The site on this START-like domain-containing protein from Flavobacteriales poses a mixed chemical problem. Tryptophan, tyrosine and aliphatic side chains lie among carboxylates and amides, so a binder has to cover greasy surface without stranding polar groups that would otherwise bond to water.

Target sequence: MAKTKVHFEYPMHCQSEILYEYLASAEGLAEWFAEEVVEKGDDFYFSWNGGEPEKATMIRYKPESFVRYRWEVDEGTKNFFEMTIVIDEITNDLSLNITDFADEGDEEEVKQYWDNLIENLQIKLGAA

The starting design is a helical minibinder of 87 residues: SFVEEVLRLVREKLNVKSLEQVVKYAQKGRRGSPHAKYYESQFVLVATELYRRRYGSRFEEAKGSNGYLSDEVVEELLREAEEYLRQ

Predicted complex (target, then binder):
Amino acid sequence: MAKTKVHFEYPMHCQSEILYEYLASAEGLAEWFAEEVVEKGDDFYFSWNGGEPEKATMIRYKPESFVRYRWEVDEGTKNFFEMTIVIDEITNDLSLNITDFADEGDEEEVKQYWDNLIENLQIKLGAA
Amino acid sequence: SFVEEVLRLVREKLNVKSLEQVVKYAQKGRRGSPHAKYYESQFVLVATELYRRRYGSRFEEAKGSNGYLSDEVVEELLREAEEYLRQ
């Protein structure tokens, strides 16, 4: 039924060029977002535990700046998830802004989902 | 119990509010919810690791072709979890 737009912001300690590669490539996404990622053109196939892939399409992007995906189940709707790299003009601090859509009543679930995934990403970036 | 320990480990690992939510999210992932897929995957992972450690030789009968617990075993565990939570 109705989905609510949600926004989260995470501090990141890395360069935007590096971060973008983790957001926009199958190889990068497989480090933190899913166990396996296959890229076919603009289509990305994510899978876990050897299970059936979930498809998302990269519908908008700007290198080193942002990427927007739409899950196959959301096709024909306005729903998407977007990852945007923001650099503070004064402090030069880098953050990752997440825009997503949550089913009504599941906003906390979606926040915890991203908190867990970004923690994975931060660990991978720190180890690199 | 086995299922109780799985639920507690997943709850702690993913900082989920309650054992009920662990089961809810795992079920949603099995039904194809993209946001719940990660939670389902972690439930399966934790359950598989604990099952192998605790039940050794029986693990070969419980696993699927991908090395994780089979769908049938996972469904039974989730059913057991629901029963446990009704107590």

All structures and binding effects here are model predictions, and experiments might tell a different story. Each mutant is made from and compared with the parent, meaning the best design so far. Mutations are always in the binder, and target residues are identified as such.

## Mutant 1: K28N/H35Y

K28N/H35Y is predicted to bind worse than the starting design, which remains the parent. On helix 2, K28 forms salt bridges with target D106 and E109, whereas the shorter, neutral asparagine only grazes E109. On helix 3, Y35 keeps the histidine's contacts with target D100, V110 and Y113 and adds a hydrogen bond to target W71. Lost charge pairing is the more visible explanation, though the larger ring could also contribute.

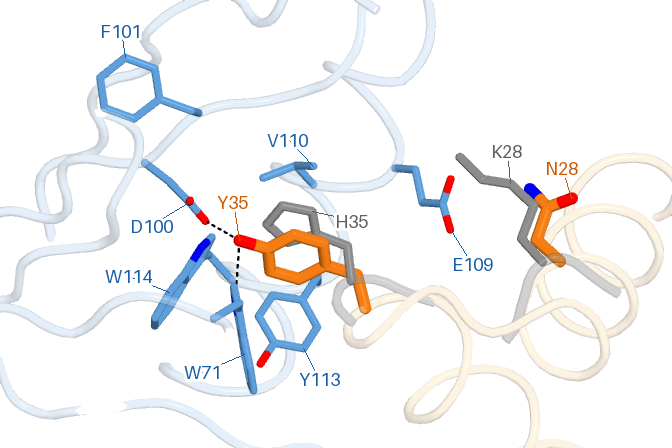
K28N/H35Y near target W71, D100, E109 and Y113, with old side chains in gray, new ones in orange and target residues in blue. Throughout, dashed lines are the polar contacts of just the one model drawn; the text counts only contacts that most of the models share.

## Mutant 2: Y38W/N66S

Y38W/N66S gives a predicted gain and becomes the parent. On helix 3, Y38 lies against target Y113 and L117 and hydrogen-bonds to target N120. Tryptophan gives up that bond but extends the packing to target W48 and N116, suggesting that a broader ring suits this partly hydrophobic patch. In a loop, S66 preserves the asparagine's bond to the backbone of target N49. Nearby, binder Y68 acquires a hydrogen bond to target E35, so the benefit may have several sources.

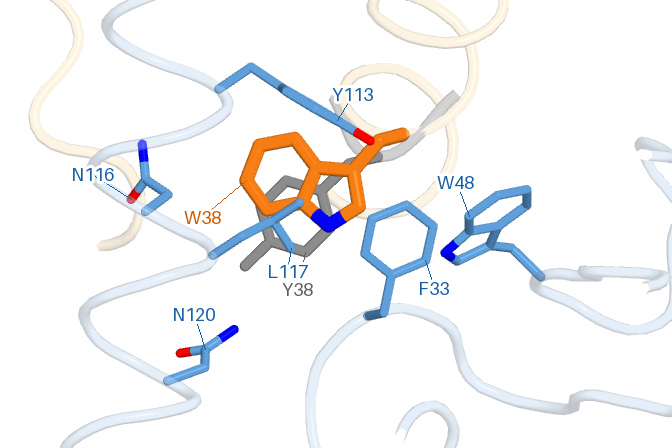
Y38W among target W48, Y113, N116, L117 and N120.

## Mutant 3: K17I/V44W

K17I/V44W brings a large predicted loss and is dropped. Loop residue K17 only brushes target E108 and Q112, and isoleucine retains just a faint contact with the latter. Position 44, on helix 3, rests on target N49 as either valine or tryptophan. Elsewhere, binder K28 loses its salt bridge to target E109, and binder P34 leaves target V73. The bulky indole may shift how the binder sits, but its effect is not isolated.

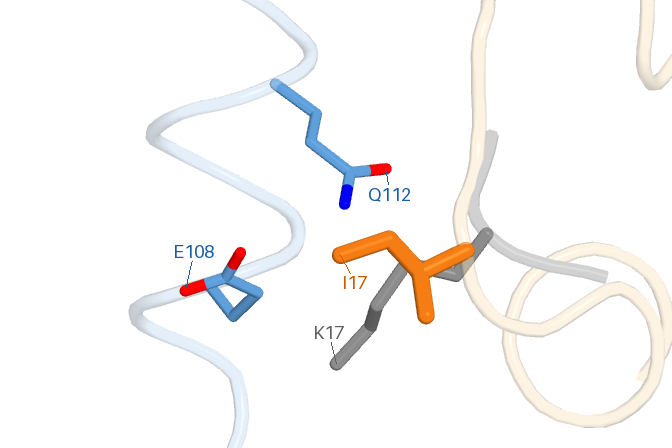
K17I beside target E108 and Q112.

## Mutant 4: K17H

With K17H, predicted binding is essentially unchanged, and the parent stays. Histidine skims target Q112 and lacks the lysine's marginal contact with target E108. Lysine therefore seems dispensable here, which casts more suspicion on V44W in the previous mutant without clearing the isoleucine.

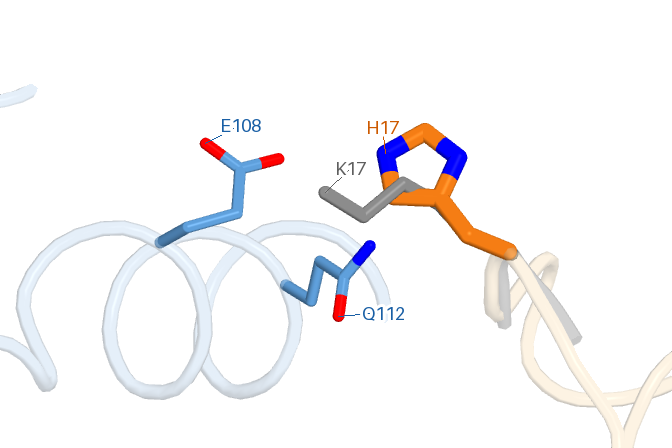
K17H with target E108 and Q112.

## Mutant 5: Y68Q

Y68Q is predicted to bind far worse, so the tyrosine is kept. From its loop, Y68 leans on target N49 and hydrogen-bonds to target E35. Glutamine maintains the packing but loses the bond, and binder V44 also parts from target N49. Although an amide can donate hydrogen bonds, this shorter, more flexible side chain probably cannot hold its donor where the tyrosine does.

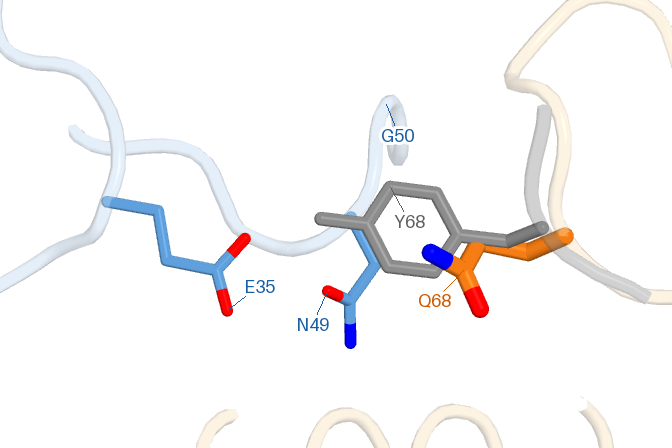
Y68Q near target E35, N49 and G50.

## Mutant 6: L14F/Y68F

A predicted loss follows from L14F/Y68F, and neither mutation is retained. On helix 1, F14 reproduces the leucine's packing and backbone hydrogen bond with target N116. F68 still meets target N49 but has no hydroxyl to offer target E35. Together with Y68Q, this suggests that the polar tip of Y68 matters, although F14 may carry its own cost.

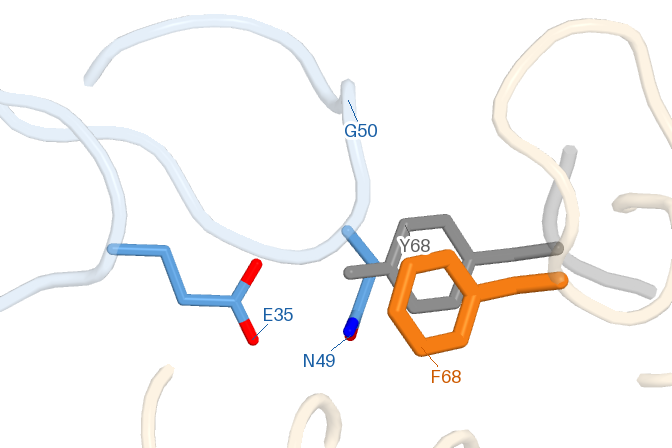
Y68F beside target E35, N49 and G50.

## Mutant 7: L78I

L78I leaves predicted binding about the same and is not adopted. Position 78, on helix 5, makes no lasting contact with the target as either residue. Exchanging similar hydrophobic side chains away from the interface plausibly disturbs little.

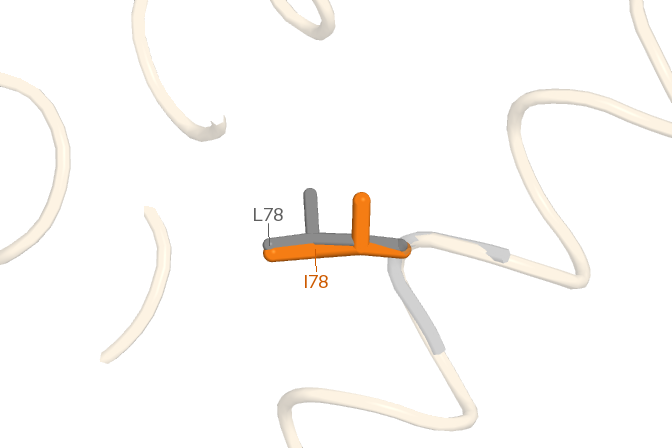
L78I, with no target residue close enough to be drawn.

## Mutant 8: Y25E/H35N

Y25E/H35N is predicted to bind worse and is set aside. On helix 2, Y25 covers target E109 and hydrogen-bonds to target Q112. Glutamate loses that bond and brings negative charge close to target D106 and E109, while binder K28 loses its bridge to the latter. N35 keeps the histidine's bond to target D100 and contact with target Y113 but no longer reaches target V110. Both repulsion and reduced packing are reasonable causes.

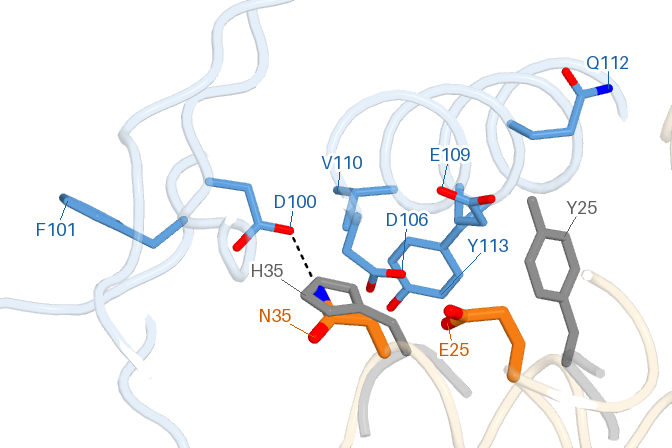
Y25E/H35N among target D100, D106, E109, V110, Q112 and Y113.

## Mutant 9: K28R/W38Y

For K28R/W38Y the result is a predicted loss, leaving the parent in place. Arginine preserves the lysine's salt bridges to target D106 and E109. Returning to tyrosine at 38 restores the bond to target N120 but surrenders packing against target W48 and N116. This mirrors mutant 2 and strengthens the case for tryptophan, though neither comparison changes position 38 alone.

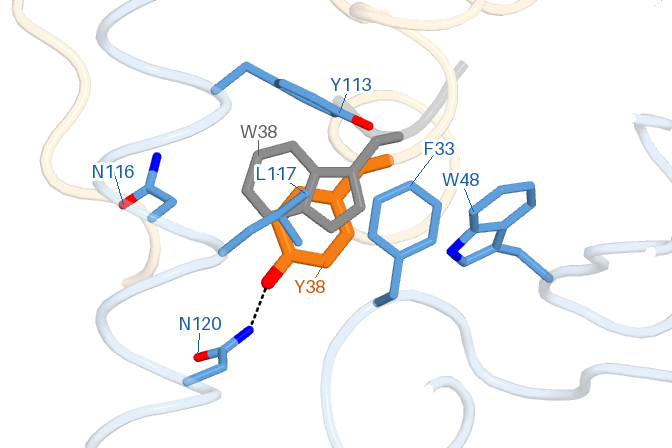
W38Y with target W48, Y113, N116, L117 and N120.

## Mutant 10: L14E/P34V

L14E/P34V is predicted to bind worse and goes no further. L14 lies against target N116 and bonds to it through the backbone, whereas glutamate makes only glancing contact there. On helix 3, P34 touches target W71 and V73, but valine reaches only the tryptophan. Each mutation removes close contact, and replacing proline also frees a constrained backbone, so either could be responsible.

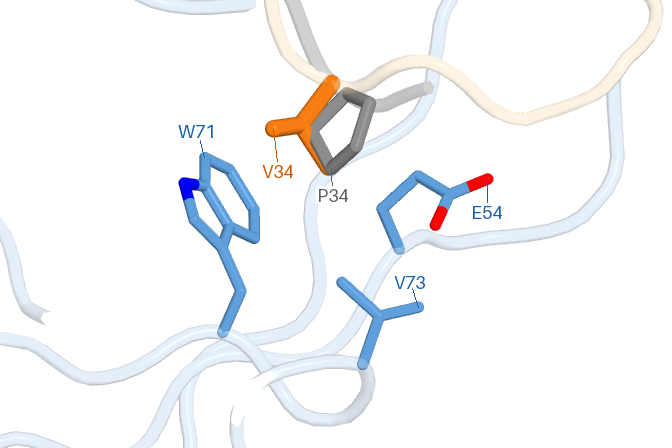
P34V near target E54, W71 and V73.

## Mutant 11: K37V/Y68K

K37V/Y68K makes no clear difference to predicted binding, so the parent is unchanged. On helix 3, V37 keeps the lysine's contact with target W48 and also touches target E54. K68 still rests on target N49 and replaces the tyrosine's hydrogen bond to target E35 with a salt bridge. Reaching that carboxylate may thus matter more than having a ring. Offsetting effects are also possible, since binder K28 loses its salt bridges while other contacts form.

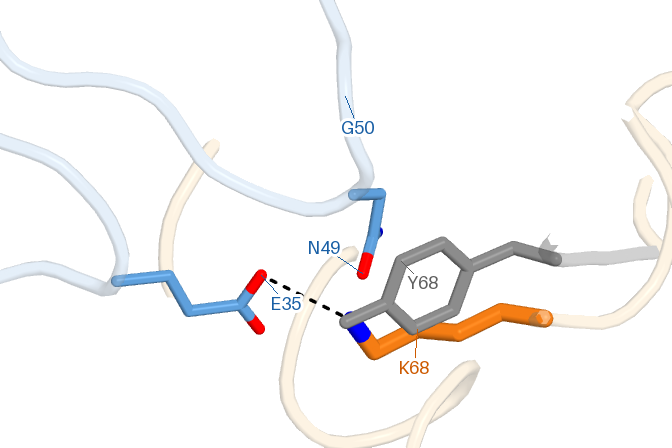
Y68K with target E35, N49 and G50.

## Mutant 12: V16L

V16L is predicted to bind better and is carried forward as the new parent. Valine in this loop scarcely reaches target Q112, but leucine, longer by a carbon, settles against it. Hydrogen bonds also appear between the binder's L14 backbone and target Q112, and between binder Q21 and target E108. The extra reach probably improves the local fit, since even a polar residue like glutamine offers methylene groups to pack against.

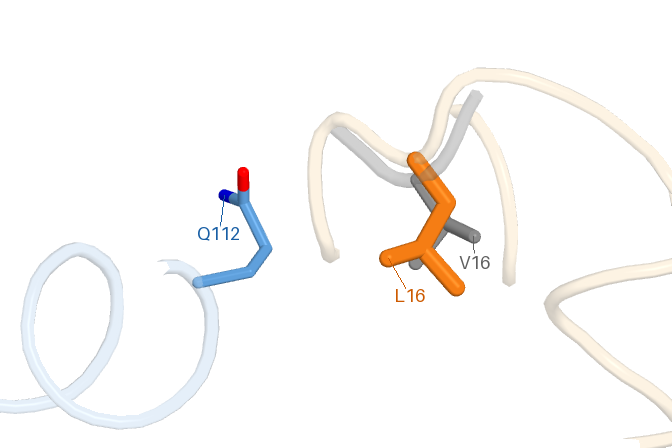
V16L beside target Q112.

## Mutant 13: A36T/Y68H

A36T/Y68H produces a predicted loss and is discarded. Position 36, on helix 3, hardly meets target E109 as either alanine or threonine. H68 stays against target N49 but lacks the tyrosine's bond to target E35, and the backbone bond from binder S41 to target N49 disappears. This fits the pattern at 68, although threonine, whose branching suits helices poorly, could add to the loss.

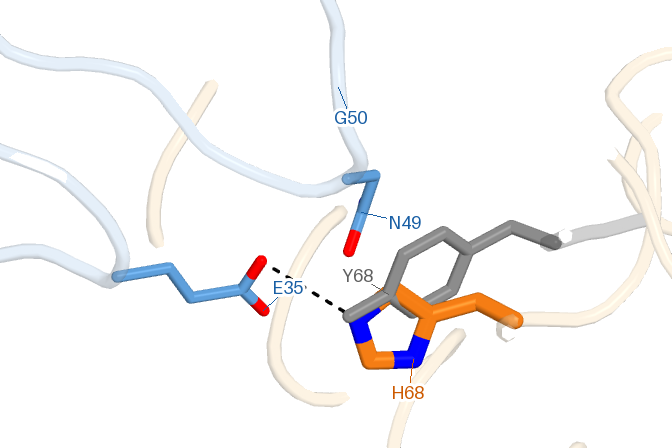
Y68H near target E35, N49 and G50.

## Mutant 14: L14S/Y39F

L14S/Y39F is predicted to bind worse, and the parent stands. Serine keeps the backbone bond to target N116 but loses the leucine's packing there and its backbone bond to target Q112. On helix 3, F39 gives up the tyrosine's hydrogen bonds to the backbone of target E109 and Y113, and its ring lies on target Q112 and Y113. Binder L16 and W38 also lose packing. With changes this widespread, the cost cannot be assigned to one mutation.

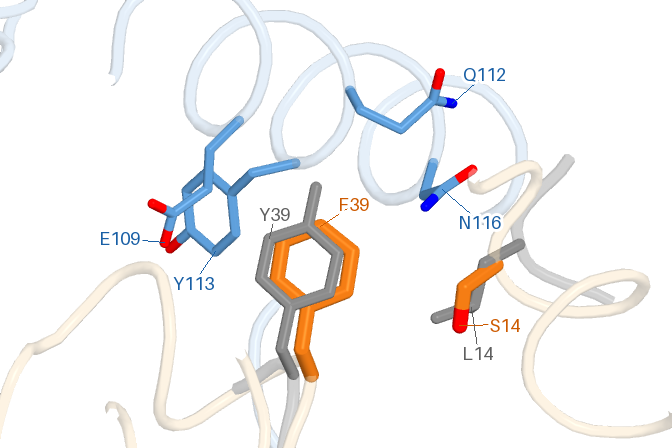
L14S/Y39F among target E109, Q112, Y113 and N116.

## Mutant 15: K37R/S41V

K37R/S41V leads to a large predicted loss and is not kept. Arginine retains the salt bridge that K37 makes with target E54 in this parent, but loses contact with target W48 and a bond to the backbone of target E52. One turn along helix 3, V41 still touches target W48 but lacks the serine's backbone bond to target N49. Larger side chains may fit poorly around this target loop, and lost packing at binder L14 and L16 suggests that the disturbance spreads.

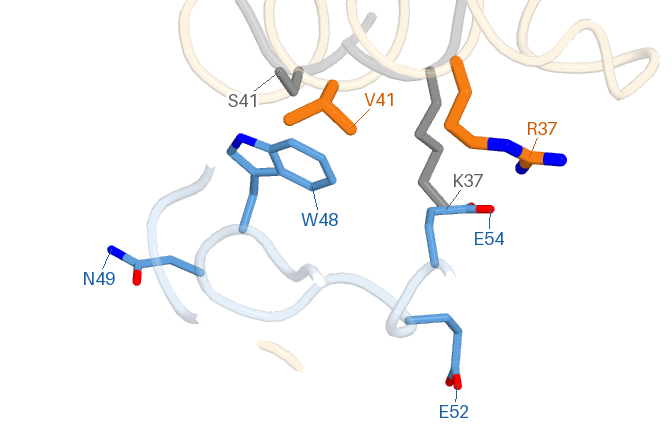
K37R/S41V with target W48, N49, E52 and E54.

## Mutant 16: A36G/Y39F

A36G/Y39F yields a predicted gain and becomes the parent. Glycine, like alanine, only skirts target E109. F39 again forfeits the hydroxyl's bonds to the target backbone, but now keeps packing against target E109 and Y113 while adding target Q112, to which binder Q21 and Y25 gain hydrogen bonds. Removing the methyl at 36 may let neighboring groups settle differently, though that position's contacts do not explain the result. Because Y39F appears in both a predicted loss and a predicted gain, its own contribution remains uncertain.

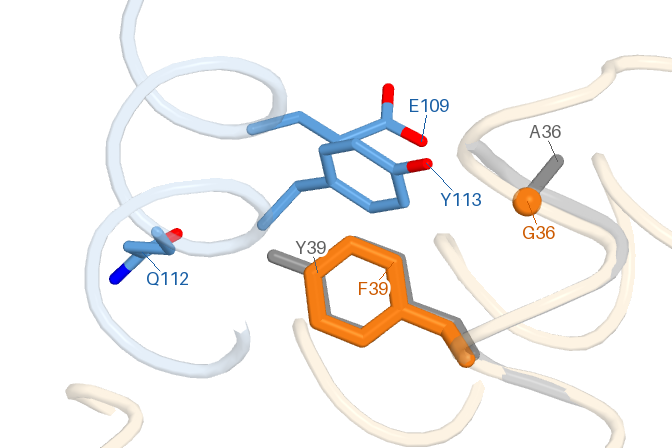
A36G/Y39F near target E109, Q112 and Y113.

## The design and its target

Mutant 16 is the best design overall. It carries V16L/A36G/Y38W/Y39F/N66S and is predicted to bind far better than the start, with a confidently modelled interface.

Final sequence: SFVEEVLRLVREKLNLKSLEQVVKYAQKGRRGSPHGKWFESQFVLVATELYRRRYGSRFEEAKGSSGYLSDEVVEELLREAEEYLRQ

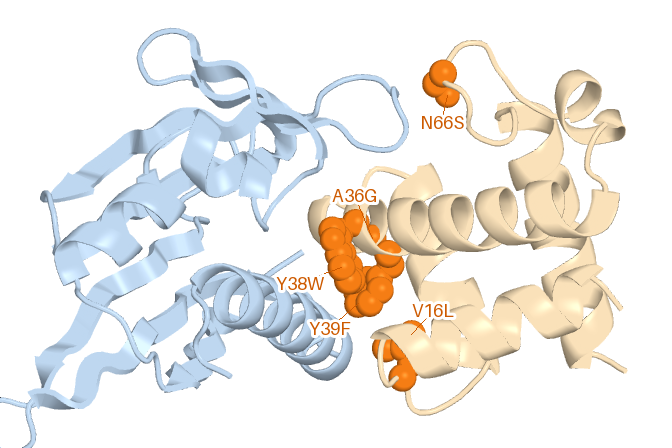
The whole final complex, with the target in pale blue, the binder in pale orange and side chains that differ from the start as orange spheres.

The predictions favor a binder whose helix 3 covers the target's hydrophobic surface with rings: P34 on target W71 and V73, a broad W38 across target W48, Y113 and L117, and F39, paired with G36, against target Y113. H35 combines packing with a hydrogen bond to target D100. At the edge, leucines at binder positions 14 and 16 suit target N116 and Q112.

Around that core, the predictions favor partners for the target's acids: a positive side chain at binder position 28 near target D106 and E109, and a long donor at binder position 68, tyrosine or perhaps lysine, that reaches target E35. They disfavor side chains at 68 that miss this carboxylate. On the less certain evidence of paired mutations, they also argue against negative charge at binder position 25, small polar or acidic residues at 14, and added bulk at 37, 41 and 44, where the binder meets the target loop bearing W48 and N49.